Editing a nanobody against a CD59-like glycoprotein

The target was the CD59 glycoprotein-like protein from Euteleosteomorpha.

Target sequence: MERCQYSDRYRTMKFLVLSLALALVFTTGSSLNCHRCVSRHAGQSCDLIMESCKPGKDACAAAKFTRAPFGQYQKCMAMSDCEMLKRNSYIEMKCCDGDMCNTF

Starting nanobody, numbered sequentially along the chain: DVQLVESGGGLVQPGGSLRLSCAASGDTSSILLMGWYRQAPGKQRELVATITSKGSTNYADSVKGRFTISRDNAKNTVYLQMNSLRPEDTAVYYCNAQVRVGADRLKEYWGQGTLVTVSS

The predicted pose of the binder on its target:
């Protein structure tokens, strides 16, 4: 009696664990999307592109250079790299981790 | 093509509130992002707030806690609730939409602008 009841609980627990594992797999892997645009000098236009960030790129960056040729860019970047570039006095840098957040 | 029509601008005293609306019409099914920008006289246009089709929001630091962007998917309309208004919020406010035109390409559309004046 208890052996059969134990076997049913074991199968139910295995099924619940497998279902939870599958749910975790489905809820992971969502990638960040960022604007992508690179302008190498002032007044240069670029096409607006949505970039799906590769693994390891967990931030959106928007950068304007305050020295000639006054370029700018928007792209995926690692947050650590983005924050490091913020320390440059000639770069106006925005670092954010929200979807499409790197607008000027 | 997408057309954007702003409304809700006007004159308001400091500390007051306004609600801006931007109605999108035309081929609206591929809109991925809508938002508000503003341009004060003699200044560059600046971001105010954006909202994605998934509901993710982004705000300029100068408006966080005072402005709220929201959307009504059924009407293809975004709203900007502006509270605790200050004289430095005086600007023409422009609605912007980004529309998918390919796998990853976007096209940008702008409204005509609506004037907000904050003055005592």
């Amino acid at each position: 009696m208890e052996r059969c009841q134990y076997s049913d609980r074991y199968r139910t627990m295995k099924f619940l664990v497998l279902s939870l594992a599958l749910a975790l797999v489905f809820t992971t892997g969502s990638s960040l999307n960022c604007h992508r645009c690179v302008s190498r000098h002032a007044g240069q236009s670029c096409d607006l592109i949505m970039e799906s960030c590769k693994p390891g790129k967990d931030a959106c960056a928007a950068a304007k250079f305050t020295r000639a040729p006054f370029g700018q860019y928007q792209k995926c970047m690692a947050m650590s790299d983005c924050e490091m570039l913020k320390r440059n006095s000639y770069i106006e840098m925005k670092c954010c981790d929200g979807d499409m957040c790197n607008t000027f | 093509d997408v057309q954007l029509v702003e409304s809700g601008g006007g004159l308001v005293q400091p500390g007051g509130s306004l609600r801006l609306s931007c109605a999108a019409s035309g081929d609206t099914s591929s809109i991925l992002l809508m938002g508000w920008y503003r341009q004060a006289p003699g200044k560059q246009r600046e971001l105010v707030a954006t909202i994605t089709s998934k509901g993710s929001t982004n705000y300029a630091d100068s408006v966080k806690g005072r402005f709220t962007i929201s959307r009504d998917n059924a009407k293809n309309t975004v709203y900007l609730q502006m509270n605790s208004l200050r004289p430095e919020d005086t600007a023409v406010y422009y609605c912007n939409a980004q529309v998918r035109v390919g796998a990853d390409r976007l096209k940008e559309y702008w409204g005509q602008g609506t004037l907000v004046t904050v003055s005592s």

No binding measurements enter this account, and every structure and effect in it is a prediction.

The first variant changed the nanobody's Leu33 to Ser and Gln98 to Leu, and the model suggested that affinity fell far below that of the starting template. Leu33, in CDR1, had grazed the target's His35 and Met100, while Gln98, in CDR3, had formed a hydrogen bond with His35. Leucine cannot make that bond, and serine offers little hydrophobic surface to a methionine. The variant could not be placed reliably on the target, and neither edit could be blamed alone. Both were dropped.

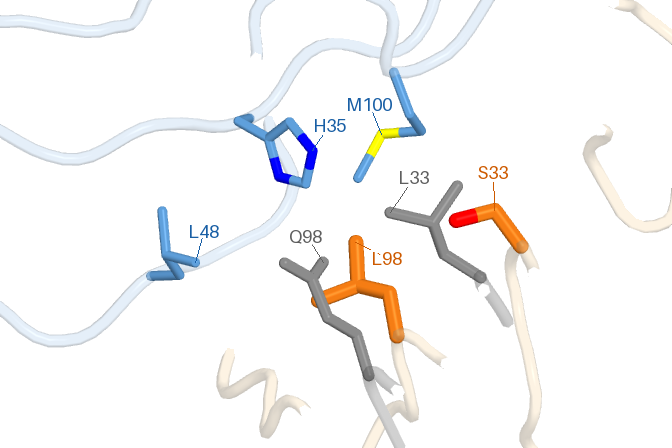
Gln98 to Leu and Leu33 to Ser, with old side chains in gray, new ones in orange and the target's His35, Leu48 and Met100 in blue. Dashes in these pictures mark polar contacts in a single prediction; only those that persist from model to model count as bonds in the text.

With Arg105 changed to Leu in CDR3, the predicted interaction suffered. The arginine had formed a salt bridge with the target's Asp47, which an uncharged leucine cannot replace. No dependable binding geometry emerged, but loss of the charge pair was a plausible cause. The template kept Arg105.

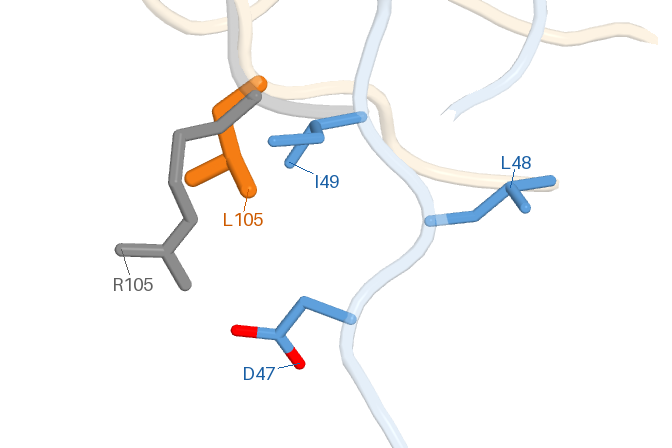
Arg105 to Leu beside the target's Asp47, Leu48 and Ile49.

The variant combining Asn58 to Tyr with Arg105 to Lys behaved in the model as a compromised binder. Asn58, in CDR2, had rested against the target's Cys101 and hydrogen bonded to its backbone. Tyrosine is much bulkier, and lysine, although still positive, has less reach than arginine and fewer ways to bond with a carboxylate such as the target's Asp47. The complex was too uncertain to show which difference mattered, and neither edit was kept.

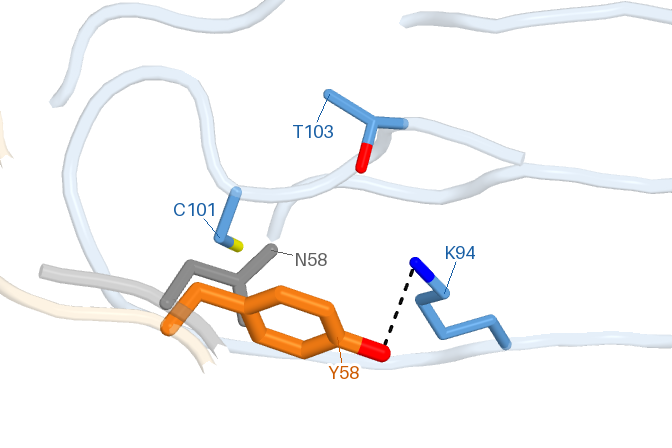
Asn58 to Tyr near the target's Lys94, Cys101 and Thr103.

Once Gln98 to Leu and Asp104 to Thr were introduced together, the modeled interaction weakened. Leucine again removed the polar group that had bonded to the target's His35. Asp104, in CDR3, had lain against the target's Ile49 and shared a backbone hydrogen bond with Met50, a bond that threonine could in principle retain. Without a trustworthy structure the two effects could not be separated, and the template stood.

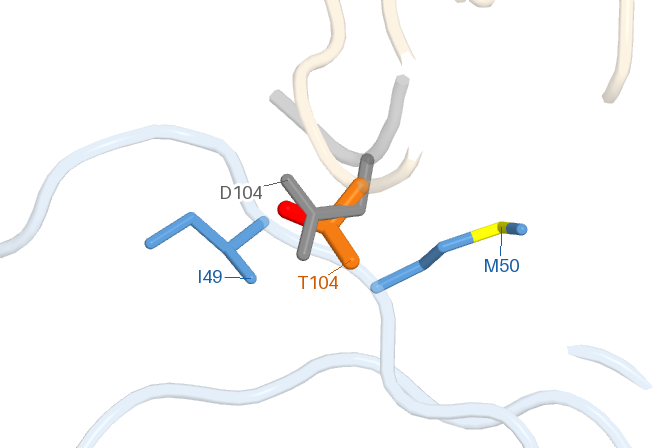
Asp104 to Thr beside the target's Ile49 and Met50.

Modeled next were Arg105 to Tyr and Glu108 to Lys, which together appeared to impair binding. Tyrosine gave up the charge that had paired with the target's Asp47, and lysine reversed the charge of a CDR3 residue that had leaned on the target's Leu48. Either could have hurt, and the variant had no well-defined position on the target. Both edits were discarded.

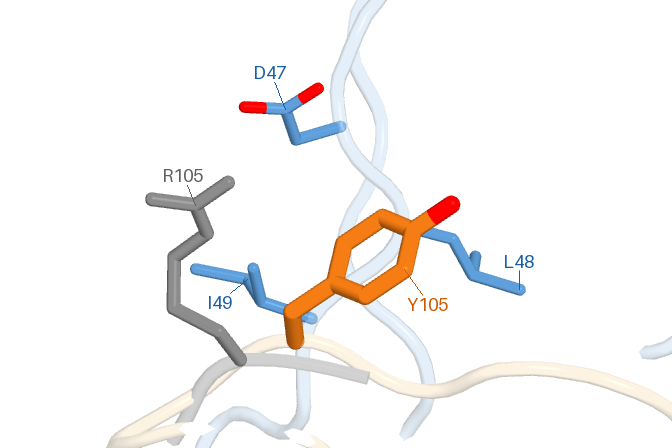
Arg105 to Tyr near the target's Asp47, Leu48 and Ile49.

For Leu33 to Tyr combined with Asn58 to Trp, the model suggested a much lower affinity. Large rings replaced both the leucine near the target's His35 and Met100 and the asparagine bonded to the backbone of the target's Cys101. Crowding was a possible explanation, although no credible complex was obtained to confirm it. The starting design remained the template.

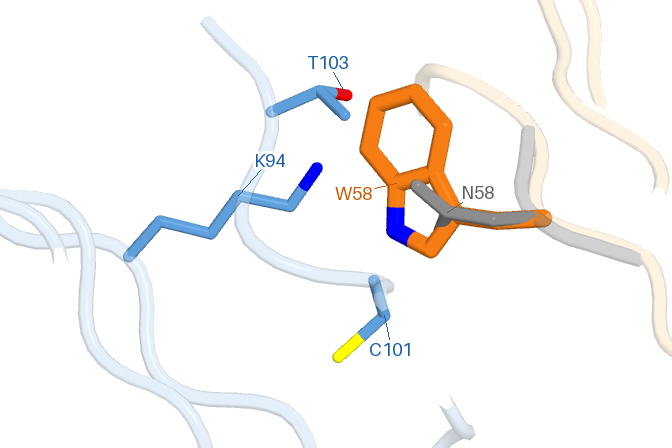
Asn58 to Trp near the target's Lys94, Cys101 and Thr103, with the variant superposed on the earlier design's pose.

When Thr52 was changed to Ser in CDR2, the predicted interaction benefited. The threonine had touched the target's Met100, whereas the serine lay against Asp99 and hydrogen bonded to it. Its neighbors also engaged the target's Asp99: the nanobody's Lys54 and Ser56 both made contact, and Ser56 bonded to its backbone. Removing a methyl group while keeping the hydroxyl may have let the whole loop settle around this acidic residue. The Ser52 variant became the template.

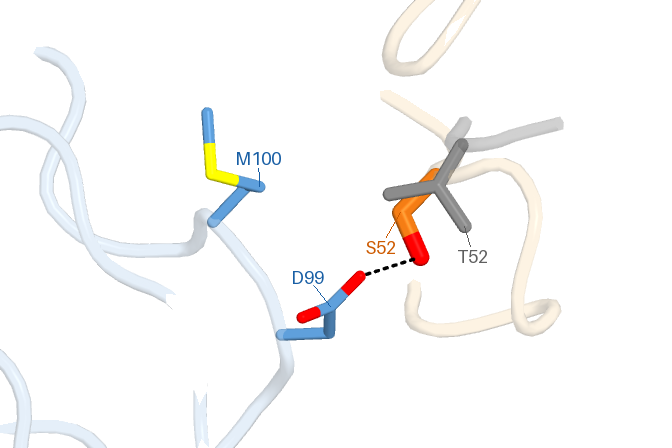
Thr52 to Ser beside the target's Asp99 and Met100.

Variant Leu32 to Tyr behaved as an improved binder in the prediction. This CDR1 leucine had only brushed the target's Met50. The tyrosine contacted the target's Asn33, Met50, Asp99 and Met100, and hydrogen bonded to Asn33 and Asp99. A ring tipped with a hydroxyl probably suited a patch where methionines sit among polar groups. The nanobody's Gln98 lost its bond to the target's His35, so that bond was evidently dispensable here. Tyr32 joined Ser52 in the template.

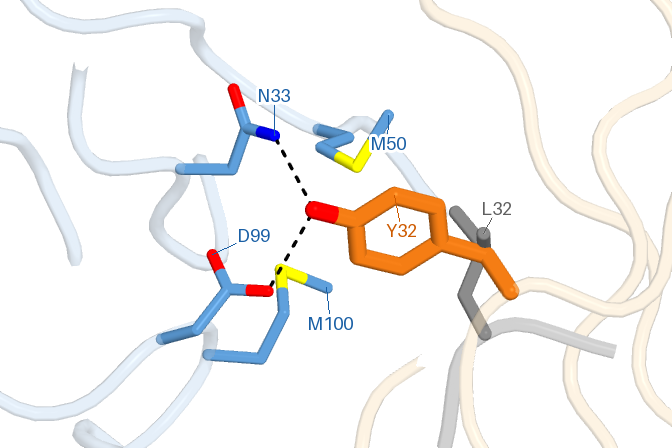
Leu32 to Tyr with the target's Asn33, Met50, Asp99 and Met100.

Once Ser52 was changed to Tyr, the computed interaction weakened sharply, and the model found no convincing way to dock the nanobody. Tyrosine has a hydroxyl too, but holds it far from the backbone on a rigid ring, where it could hardly copy serine's bond to the target's Asp99. The order of preference, serine over threonine over tyrosine, suggested that space was tight. Ser52 stayed.

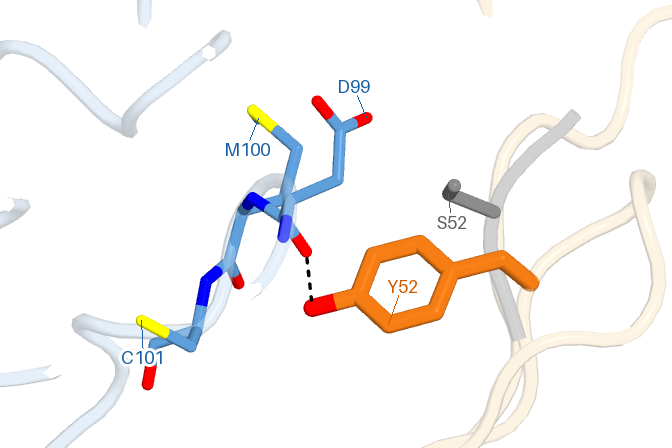
Ser52 to Tyr near the target's Asp99, Met100 and Cys101.

The pair Tyr32 to Leu and Leu33 to Phe was then modeled, and it appeared to impair binding severely. The reversion removed the tyrosine's bonds to the target's Asn33 and Asp99, while phenylalanine enlarged a side chain already touching the target's Met100. The complex became ill defined. Since the earlier Ser52 template had docked with Leu32 and differed from this variant only at position 33, the phenylalanine probably added harm of its own. Neither edit was retained.

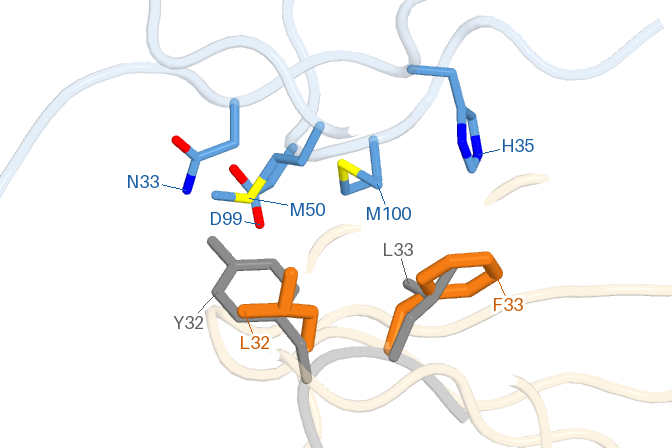
Tyr32 to Leu and Leu33 to Phe with the target's Asn33, His35, Met50, Asp99 and Met100.

Asp104 to Thr was now tried alone, and the model suggested that it left affinity about where it was. Contact with the target's Ile49 disappeared, but the backbone hydrogen bond to Met50 survived, which implied that the main chain mattered more here than the side chain. This also cast suspicion on Leu98 in the earlier pairing, though the template had changed since then. With nothing gained, Asp104 was kept.

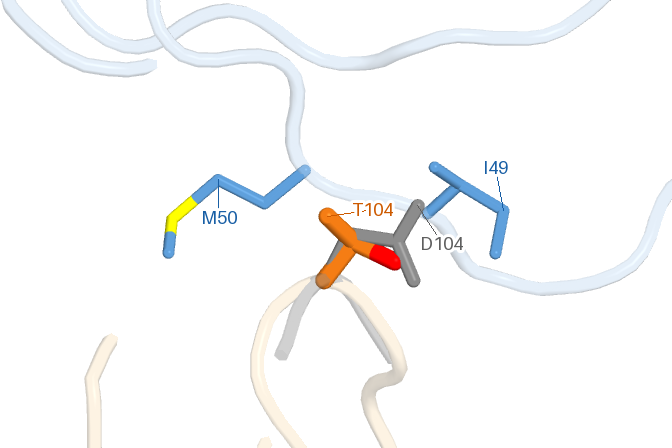
Asp104 to Thr alongside the target's Ile49 and Met50.

With Ser56 changed to Thr in CDR2, the predicted interaction was essentially unaffected. The serine had touched the target's Asp99 and bonded to its backbone. Threonine lost that bond but lay against both Gly98 and Asp99 of the target, so added surface contact may have offset the loss. The template retained Ser56.

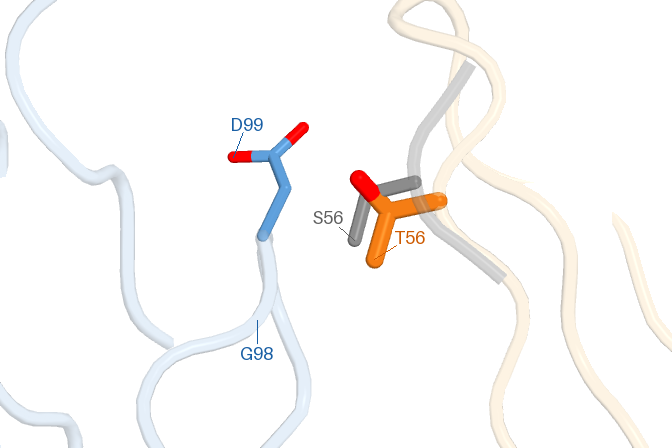
Ser56 to Thr beside the target's Gly98 and Asp99.

Variant Arg100 to Phe behaved in the model as a poorer binder. This CDR3 arginine had made only glancing contact with the target's Met50, and phenylalanine pressed against it more fully, as aromatic rings often do with methionine. Elsewhere, however, the nanobody's Tyr32, Asp104 and Leu106 lost their close packing with the target's Asn33, Ile49 and Met50, respectively. The ring seemed to win its contact by displacing its neighbors, and the edit was rejected.

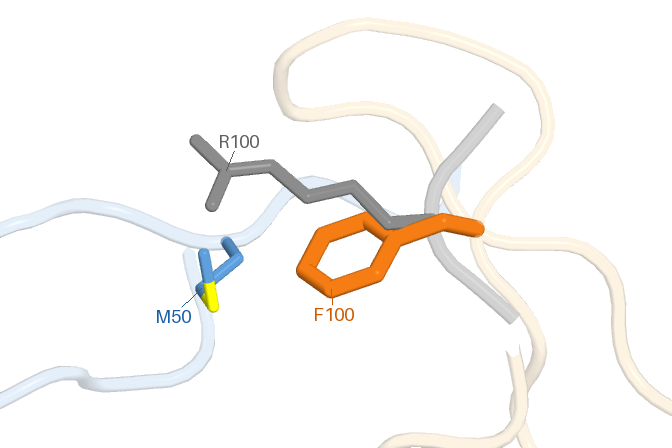
Arg100 to Phe next to the target's Met50.

Once Asn58 to Phe was introduced, the predicted interaction weakened. In this template the asparagine simply rested against the target's Cys101, and phenylalanine extended that contact to the target's Cys96 and Gly98. More contact was thus no guarantee of improvement. The contacts did not explain the decline, though a ring unable to hydrogen bond may have been a poor match for exposed backbone. Asn58 remained.

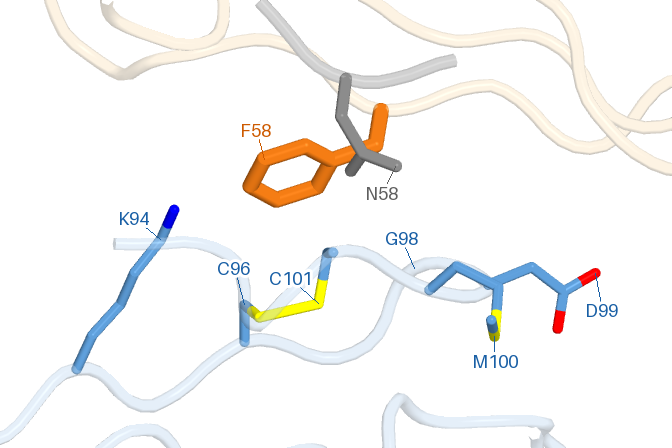
Asn58 to Phe among the target's Lys94, Cys96, Gly98, Asp99, Met100 and Cys101.

Modeling Asn58 to His appeared to leave binding largely unaffected. Histidine exchanged the contact with the target's Cys101 for hydrogen bonds to the target's Lys94 and Thr103. Considered with phenylalanine, and with the less conclusive tyrosine and tryptophan variants, this suggested that the position suited a polar side chain of modest size. The template still kept Asn58.

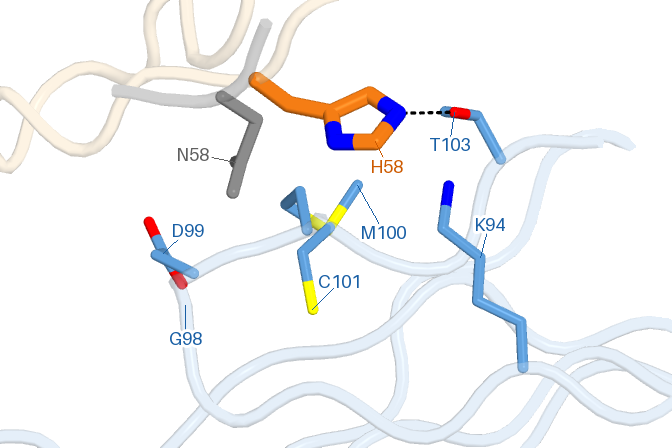
Asn58 to His among the target's Lys94, Gly98, Asp99, Met100, Cys101 and Thr103.

For Tyr32 to Glu together with Gln98 to Arg, the model suggested a higher affinity than before. Glu32 kept only the contact with the target's Met50, giving up the tyrosine's hydrogen bonds. Gln98 had by then merely skimmed the target's His35, Leu48 and Met100, whereas Arg98 bonded to His35 and lay along both His35 and Leu48, a role suited to a long chain with a polar tip. The nanobody's Leu106 gained contact with the target's Ile49, while its Leu33 and Glu108 drew away from the target's Met100 and Leu48, respectively. A firmer CDR3 grip may have outweighed the losses in CDR1, but neither edit was tested alone, so the credit belonged to the pair. Both were carried forward.

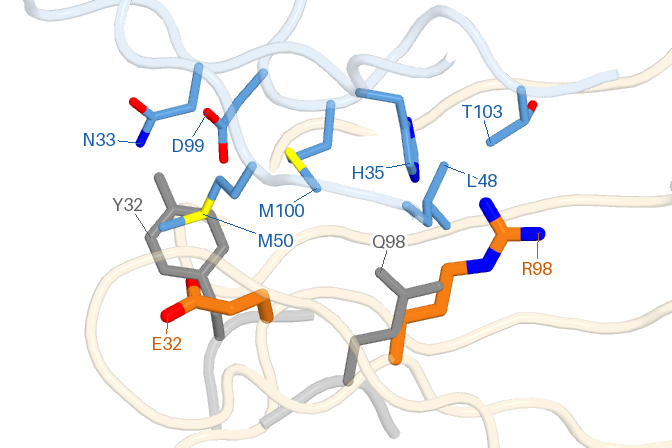
Tyr32 to Glu and Gln98 to Arg with the target's Asn33, His35, Leu48, Met50, Asp99, Met100 and Thr103.

This variant, carrying Glu32, Ser52 and Arg98, was the best overall. It was predicted to bind far better than the starting nanobody, although confidence in its interface was only moderate.

Final nanobody: DVQLVESGGGLVQPGGSLRLSCAASGDTSSIELMGWYRQAPGKQRELVATISSKGSTNYADSVKGRFTISRDNAKNTVYLQMNSLRPEDTAVYYCNARVRVGADRLKEYWGQGTLVTVSS

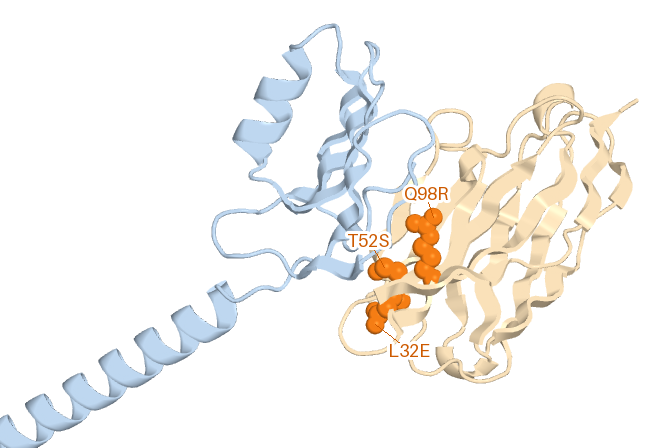
The complete final complex, with the target in pale blue, the nanobody in pale orange and side chains that differ from the start as orange spheres.

Taken together, the predictions favored a binder that held two parts of this target. The loop around the target's Asp99 was met by CDR2, with a small hydroxyl side chain at position 52, a salt bridge from Lys54, serine or threonine at 56, and asparagine or histidine at 58. The target's stretch from Leu48 to Met50 was met by CDR3, through backbone hydrogen bonds from positions 104 and 106 and the hydrophobic side chain of Leu106. Nearby, the target's His35 was best served by Arg98, in partnership with Glu32; with glutamine at 98, tyrosine was preferred to leucine at 32.

The predictions disfavored tyrosine at the binder's position 52 and phenylalanine at 58 or 100, even where the ring added contacts. They also favored keeping Leu33 and Arg105 and avoiding leucine at 98, though most of that evidence came from paired edits, and the salt bridge from Arg105 to the target's Asp47 was not seen in the final model.